A minibinder against a bacterial VapC family toxin

The starting design was a helical minibinder of 75 residues, modelled against a largely helical patch on a bacterial VapC family toxin from a type II toxin-antitoxin system.

Target sequence: MPRVIVLDTFPLSCAGKRIPSPGASLTLSEECHQWLRACVTAGNQIIAPAICYYEVMREMERLGANSQINRIRQFCFTTSGRFLSITDGHLESAAKLWALARNQGTPTASAEALDGDVILAAQMQSLGLLKAQAVLATTNVGHLSLFVNAQLWTEISPGS

Starting design: SLEESELFFMRLFMPFTPEEFREFVRENRGAKSAQELYEAFLRLAAELGIKIYAEDDLRQAIEEFFRLLERERRQ

Co-folded model of the target and the binder:
């Protein structure tokens, strides 16, 4: 059974990047694109959650970044099992996670950021996978680590 | 080379295996133009149910691959 890597918004956005000419220093996004490509090549099952897709796409649409939009669509919609749609069950679970996080009294993110995080956590939890089988690739493990196995994408080895 | 071509197409996150890509190359090594190669690729994608969203990137990839084929044919 292949390892499952679930993509948070930033790593997902990097599917829209291209590698510049050889010899150039890479931006963080271009490094992440290389990482994502390596993960695909190594045979991991990559999951693109609909909540993260929405967050990437609203910014790409605002910027008119049509080539990136098309690359992200190619990544998400042409490989079976990659795109994970939002269900009513996901929203119900996310509402419970949101309430728990607010009732703890220690939020570190805006209400908008918390919404995305709990929907993402609900989507990942819906996979029914053990921590050893699935990892959420993110730039900020924050509150997500209370609910799912979240790691910085820079700490996830693509291989094997 | 063929390995360079495989890596190039994998940059597009297309769901081809390396073996499927090698078969495509073998069947189309004699293409006389980039357009001919592009049309052959679109037929394969249609047979496999693969939609093309990043058309400009695919055209560029096919043009680069065709130039590699031309170089290999020149001795």
């Amino acid at each position: 059974m292949p390892r499952v890597i679930v993509l948070d918004t930033f790593p997902l956005s990097c599917a829209g990047k291209r590698i510049p000419s050889p010899g150039a220093s890479l931006t963080l996004s271009e490094e992440c694109h290389q990482w994502l490509r390596a993960c695909v090549t190594a045979g991991n099952q990559i999951i693109a959650p609909a909540i993260c897709y929405y967050e990437v796409m609203r910014e790409m649409e605002r910027l008119g970044a049509n080539s990136q939009i098309n690359r992200i669509r190619q990544f998400c919609f042409t490989t079976s099992g990659r795109f994970l749609s939002i269900t009513d069950g996901h929203l119900e679970s996310a509402a419970k996670l949101w309430a728990l996080a607010r009732n703890q009294g220690t939020p570190t993110a805006s209400a908008e950021a918390l919404d995305g995080d709990v929907i993402l956590a609900a989507q990942m939890q819906s996979l029914g996978l053990l921590k050893a089988q699935a990892v959420l690739a993110t730039t900020n493990v924050g509150h997500l680590s209370l609910f799912v196995n979240a790691q910085l994408w820079t700490e996830i080895s693509p291989g094997s | 080379s063929l390995e360079e071509s495989e890596l190039f197409f994998m940059r597009l996150f297309m769901p081809f295996t390396p073996e499927e890509f090698r078969e495509f190359v073998r069947e189309n090594r004699g293409a006389k133009s980039a357009q001919e190669l592009y049309e052959a690729f679109l037929r394969l994608a249609a047979e496999l149910g693969i939609k093309i969203y990043a058309e400009d990137d695919l055209r560029q990839a096919i043009e680069e691959f065709f130039r590699l084929l031309e170089r290999e044919r020149r001795q």

In the binder's first helix, R11 lay against target R37, F13 sat among target A15, H33, L36, R37, V40 and F75, and M14 touched target Q74. The binder's loop residues P15 and I50 met target T78. The backbones of binder K51, Y53 and A54 hydrogen-bonded to target Q74, while the Y53 ring rested against target R73, Q74, F77 and T78. From the binder's fourth helix, D57 formed salt bridges with target R18 and R71, and Q60 hydrogen-bonded to target R18.

All structures and binding changes described here were computed predictions, not measurements. Each variant was made by mutating the best binder so far, called the reference, and was compared with it.

1. Y to S at position 53 made predicted binding much weaker. The tyrosine had spanned target R73, Q74, F77 and T78, and with serine the binder could not be placed reliably on the target. The broad aromatic ring probably helped seat the loop, although the variant offered no dependable contacts to compare. The starting design remained the reference.

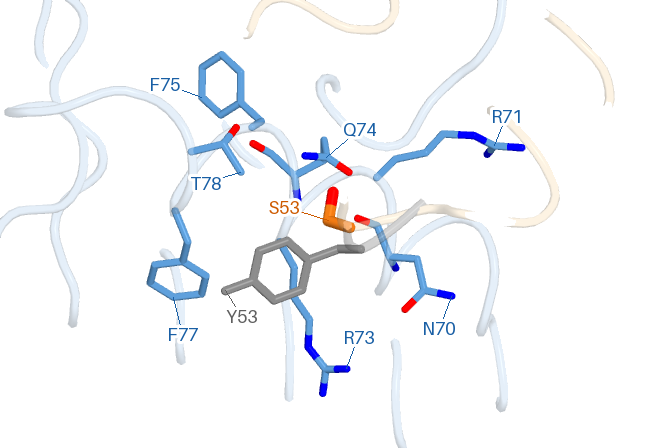
Y to S at position 53, with the variant laid onto the earlier pose, showing the old side chain in gray, the new one in orange and target residues including R73, Q74, F77 and T78 in blue. Here and below, any dashes link polar atoms that lie close in one sampled model; only those that persist from model to model count as bonds in the text.

2. With R to M at position 11, predicted binding was much stronger. The arginine had held its positive charge close to target R37, whereas the methionine made no lasting contact with the target. Binder E6 now formed a salt bridge with target R37, binder F9 leaned against the same residue, and the backbone of binder F13 gained a hydrogen bond to target T79. The likely benefit was relief of charge repulsion, which let neighboring residues engage. This variant became the reference.

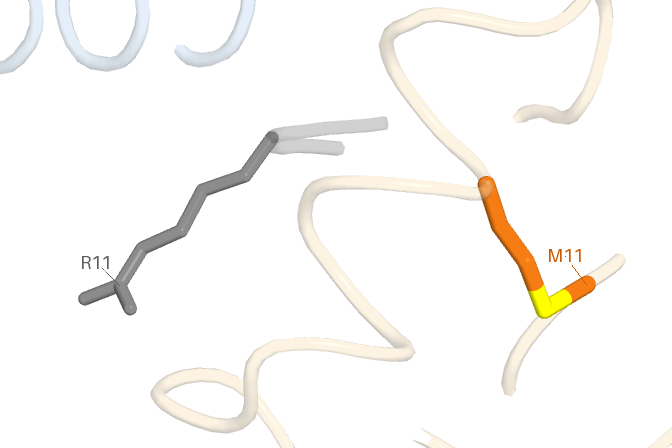
R to M at position 11, with the old binder laid onto the new pose and no target residue near enough to draw.

3. M to E at position 14 weakened predicted binding greatly. The methionine had touched target Q74 and made a backbone hydrogen bond to target T79. The glutamate instead paired with target R37 and R82 and touched target V40, and the pose shifted. Binder M11 reached target R37, but binder E6 and F9 lost their hold on it, and binder F13 traded target H33 for Q74. The new salt bridges apparently drew the binder away from a better arrangement, and the mutation was dropped.

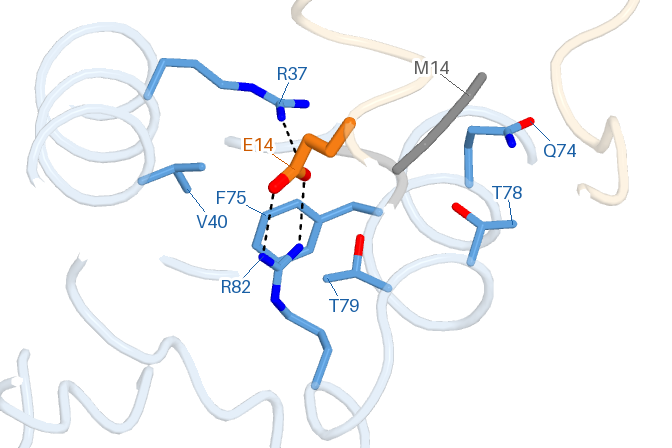
M to E at position 14, with target residues including R37, V40, Q74, T79 and R82.

4. Three mutations came together, P to G at position 15, E to K at position 47 and Q to E at position 60, and predicted binding was stronger. The proline had rested against target T78, while the glycine made a backbone hydrogen bond to target T79. At binder position 60, a hydrogen bond to target R18 became a salt bridge. Position 47 had no persistent target contact before or after. A more flexible loop and better charge pairing were both plausible contributors, but no mutation was tested alone. All three were carried into the new reference.

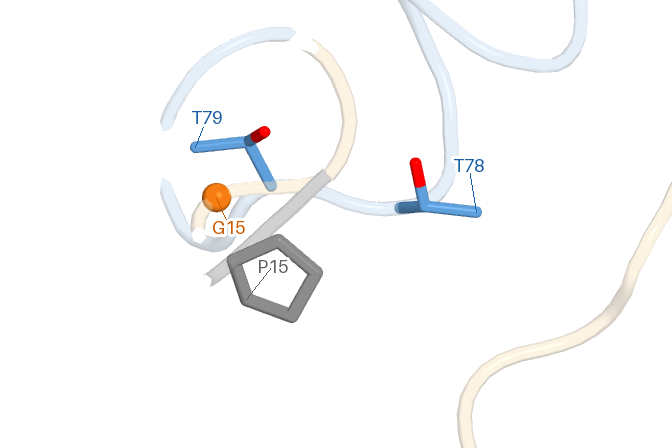
P to G at position 15, with target T78 and T79.

5. F to Y at position 13 gave weaker predicted binding. The phenylalanine had nestled among target H33, L36, R37, V40 and F75. The tyrosine hydrogen-bonded to target H33 but kept its packing only with target V40 and F75. Binder E6 also left target R37 for target I19 and R71, and binder M14 lost its backbone bond to target T79. The hydroxyl seemed to fit poorly in this largely nonpolar pocket, and phenylalanine was retained.

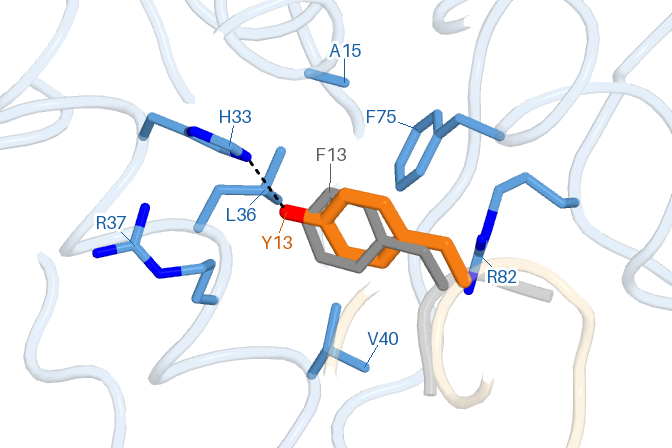
F to Y at position 13, with target residues including H33, L36, V40 and F75.

6. Q to E at position 35 left predicted binding about the same. Neither residue engaged the target from this site in the binder's third helix, so the added charge had no evident partner there. The reference stayed as it was.

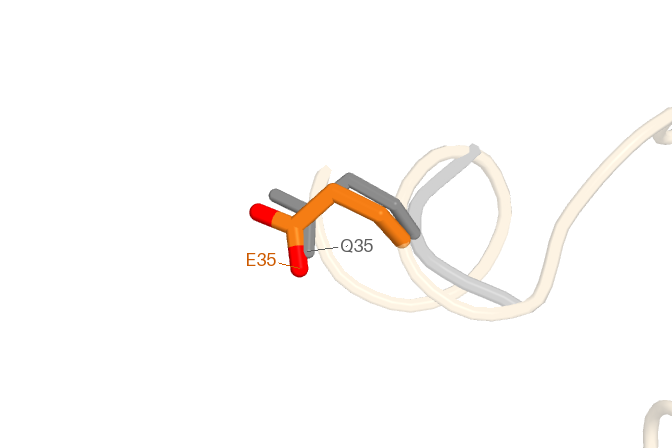
Q to E at position 35, with no target residue close enough to show.

7. After R to E at position 67, predicted binding was essentially unchanged. This site in the binder's fourth helix lay outside the interface with either residue, which probably explains why even a charge reversal mattered so little. The mutation was not kept.

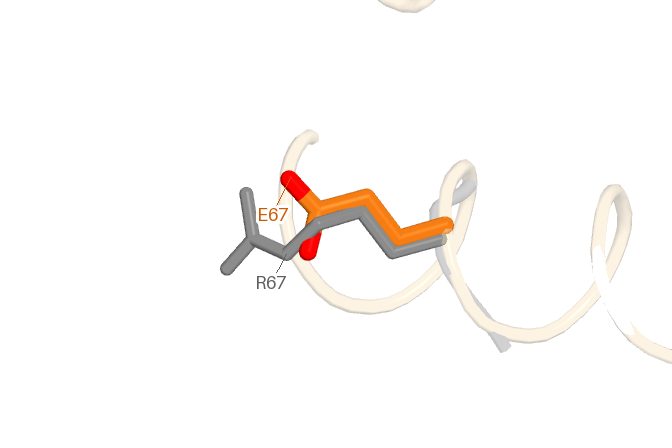
R to E at position 67, with no target residue within drawing range.

8. Y to D at position 53 weakened predicted binding. The aspartate kept the backbone bond to target Q74 and touched target N70, R73 and Q74, but did not reach target F77 or T78. Binder K51 lost its own backbone bond to target Q74. New contacts from binder F13 to target A15 and from binder M14 to target T78 apparently could not replace the surface the ring had covered. Tyrosine stayed.

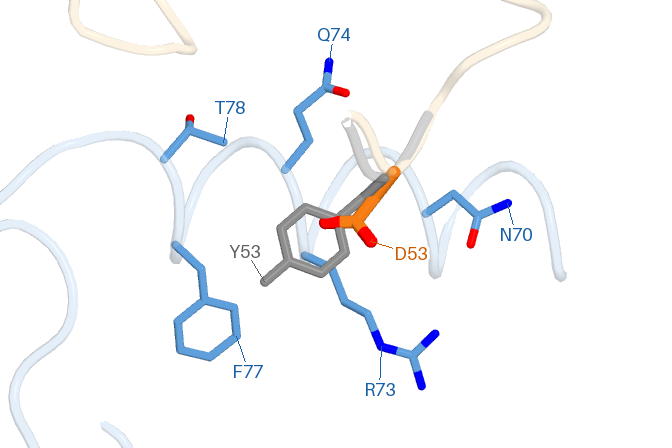
Y to D at position 53, with target N70, R73, Q74, F77 and T78.

9. K to H at position 51 made no appreciable difference to predicted binding. Both residues hydrogen-bonded to target Q74 through the loop backbone, a contact that need not depend on a particular side chain. The reference kept its lysine.

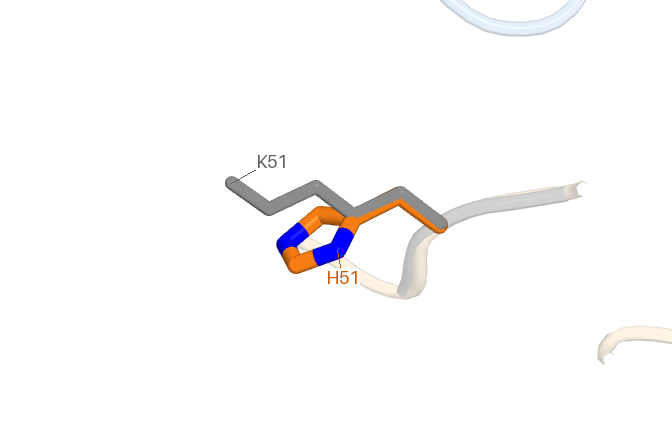
K to H at position 51, with no target residue near enough to draw.

10. For F to M at position 13, predicted binding came out weaker. The methionine preserved contact with target L36, R37, V40 and F75 and the backbone bonds to target T79 and R82, but no longer touched target H33. A slim, flexible chain probably filled the pocket less well than a flat ring, despite being nonpolar. The variant was set aside.

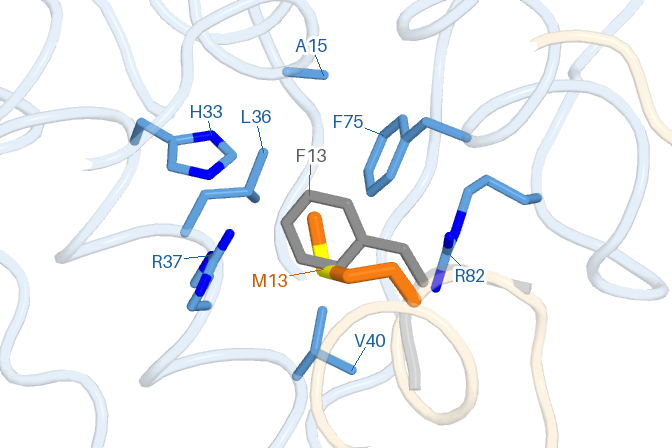
F to M at position 13, with target residues including H33, L36, R37, V40 and F75.

11. Y to V at position 53 led to weaker predicted binding. The valine touched target N70 and Q74 and held the backbone bond to the latter, but gave up target R73, F77 and T78. Taken with the serine and aspartate variants, this suggested that the site needed the reach of a large side chain. The reference was unchanged.

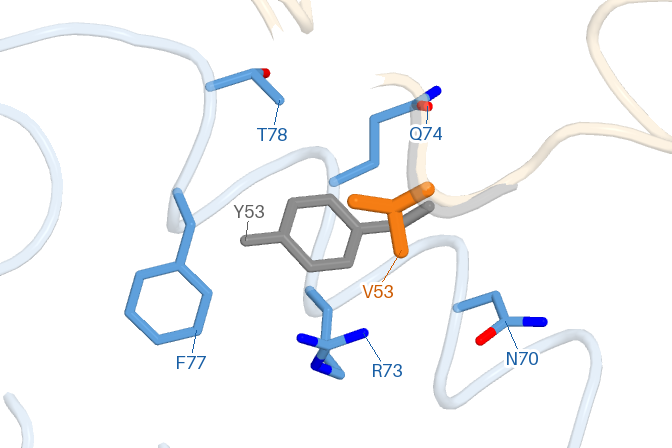
Y to V at position 53, with target N70, R73, Q74, F77 and T78.

12. With K to T at position 51, predicted binding stayed roughly level. The backbone bond to target Q74 survived, as it had with histidine, again suggesting that this position contributed through its main chain. Threonine was not adopted.

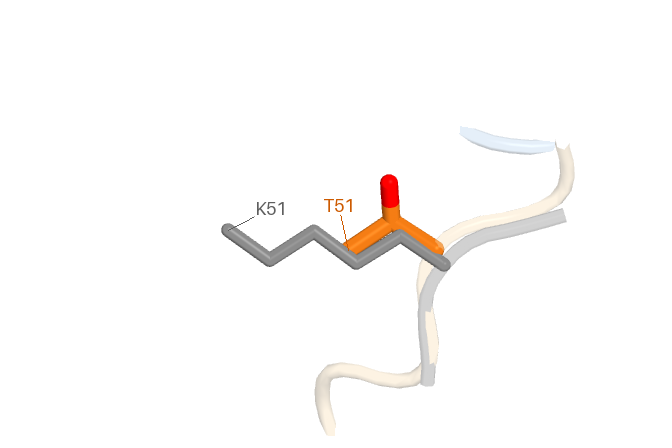
K to T at position 51, with no target residue close enough to show.

13. Combining E to D at position 4, A to E at position 46 and A to T at position 54 left predicted binding much as it was. Positions 4 and 46 remained outside the interface. The threonine kept the alanine's contacts with target N70, R71 and Q74 and added a hydrogen bond to target Q74. Binder M14 gained a backbone bond to target T78, while binder D57 lost its close packing with target R71. These changes may have been minor or may have cancelled out, and none of the mutations was carried forward.

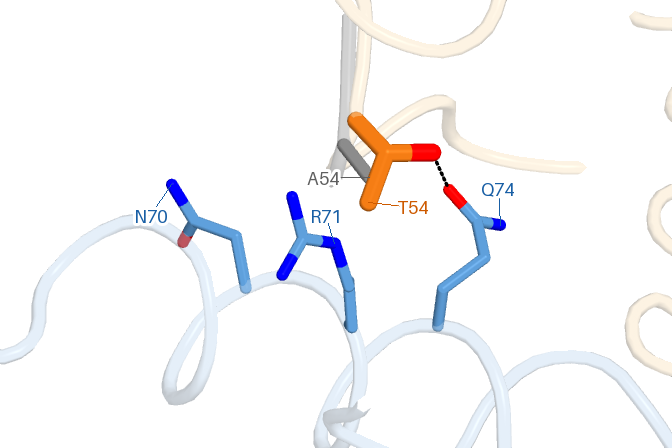
A to T at position 54, with target N70, R71 and Q74.

14. Together, M to S at position 14, G to S at position 15 and D to Q at position 57 made predicted binding much weaker. Binder S14 hydrogen-bonded to target Q74 but lacked the methionine's packing there and its backbone bond to target T79. Binder S15 kept its own backbone bond to target T79 and also pressed against that residue. Binder Q57 still touched target R71 but, being neutral, lost the salt bridges to target R18 and R71. Lost packing, lost charge pairing or a stiffer loop could each have contributed. The variant was discarded.

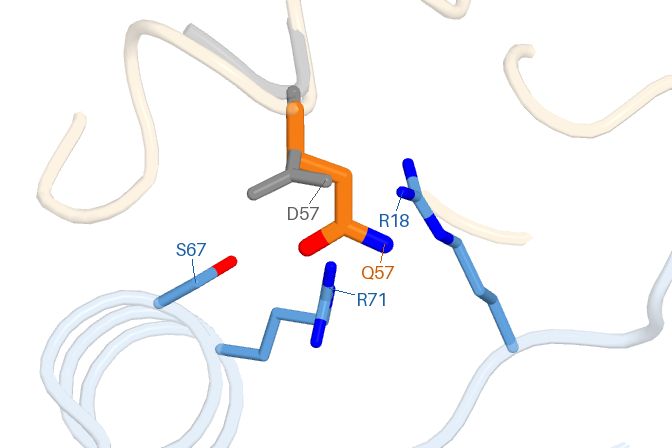
D to Q at position 57, with target R18, S67 and R71.

15. F to W at position 13 resulted in weaker predicted binding. The tryptophan kept all the phenylalanine's contacts and added target A15, while binder L12 lost touch with target T41. The larger ring may have nudged the first helix out of place, though the contacts explained the result only partly. Phenylalanine was kept.

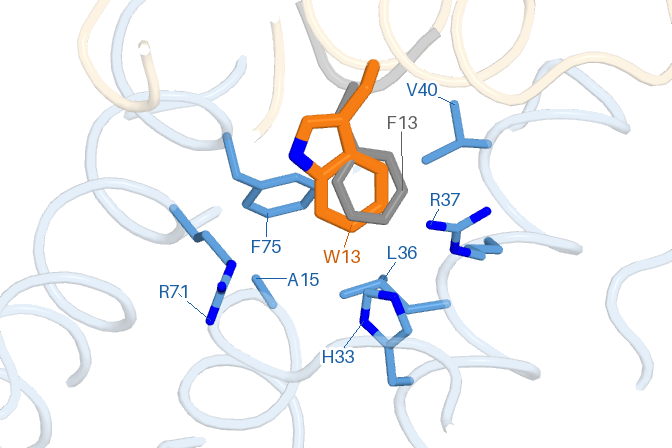
F to W at position 13, with target residues including A15, H33, L36, R37, V40 and F75.

16. After M to L at position 14, predicted binding was much weaker. The leucine still touched target Q74, kept the backbone bond to target T79 and also reached target T78. However, binder K51 lost its backbone bond to target Q74, and binder A54 lost contact with target R71. The branched side chain may have disturbed the loop carrying those binder residues, but such modest changes did not fully explain so large a drop. Methionine stayed.

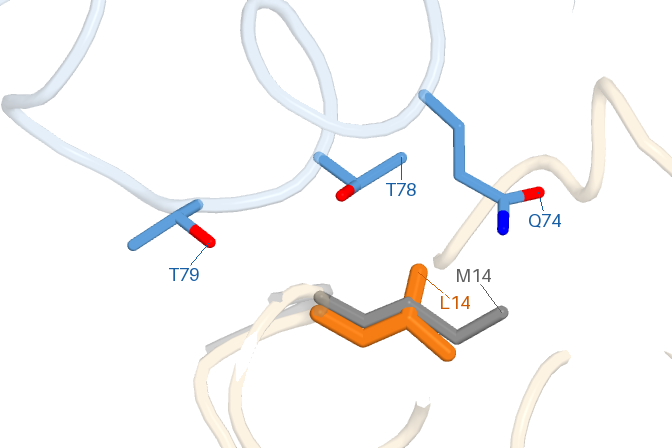
M to L at position 14, with target Q74, T78 and T79.

The best design overall was variant 4, with much stronger predicted binding than the start and a confidently modelled interface. It carried R to M at position 11, P to G at position 15, E to K at position 47 and Q to E at position 60.

Final design: SLEESELFFMMLFMGFTPEEFREFVRENRGAKSAQELYEAFLRLAAKLGIKIYAEDDLREAIEEFFRLLERERRQ

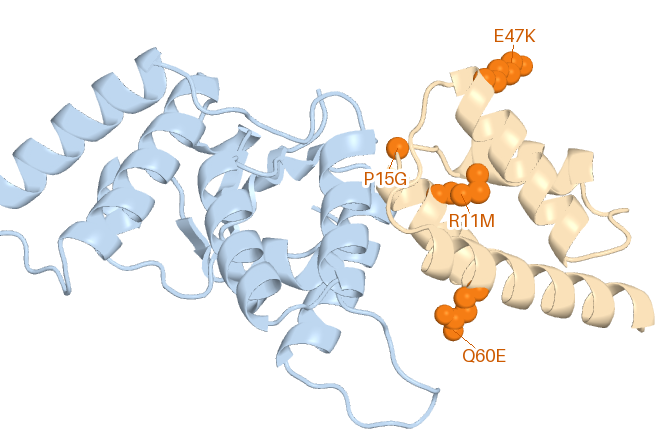
The whole final complex, with the target in pale blue, the binder in pale orange and the side chains that differ from the start as orange spheres.

The predictions favored a binder anchored by closely fitting side chains at positions 13, 14 and 53. Phenylalanine at 13 suited the pocket of target H33, L36, R37, V40 and F75 better than tyrosine, methionine or tryptophan. Unbranched methionine at 14, beside target Q74, was strongly preferred to leucine or glutamate. Tyrosine at 53, reaching target F77 and T78, outperformed every smaller residue tried. Backbone hydrogen bonds to target Q74, T79 and R82 surrounded these anchors, and binder position 51 tolerated other side chains while keeping its bond.

Around this core, the favored design met the target's arginines with acidic residues: binder E6 at target R37, binder D57 at target R18 and R71, and binder E60 at target R18, though none was tested in isolation. Added negative charge made little difference away from the interface, at binder positions 35 and 67. The predictions argued against a positive charge beside target R37, against shrinking or reshaping the anchors, and against adding a salt bridge or hydrogen bond at the expense of their packing.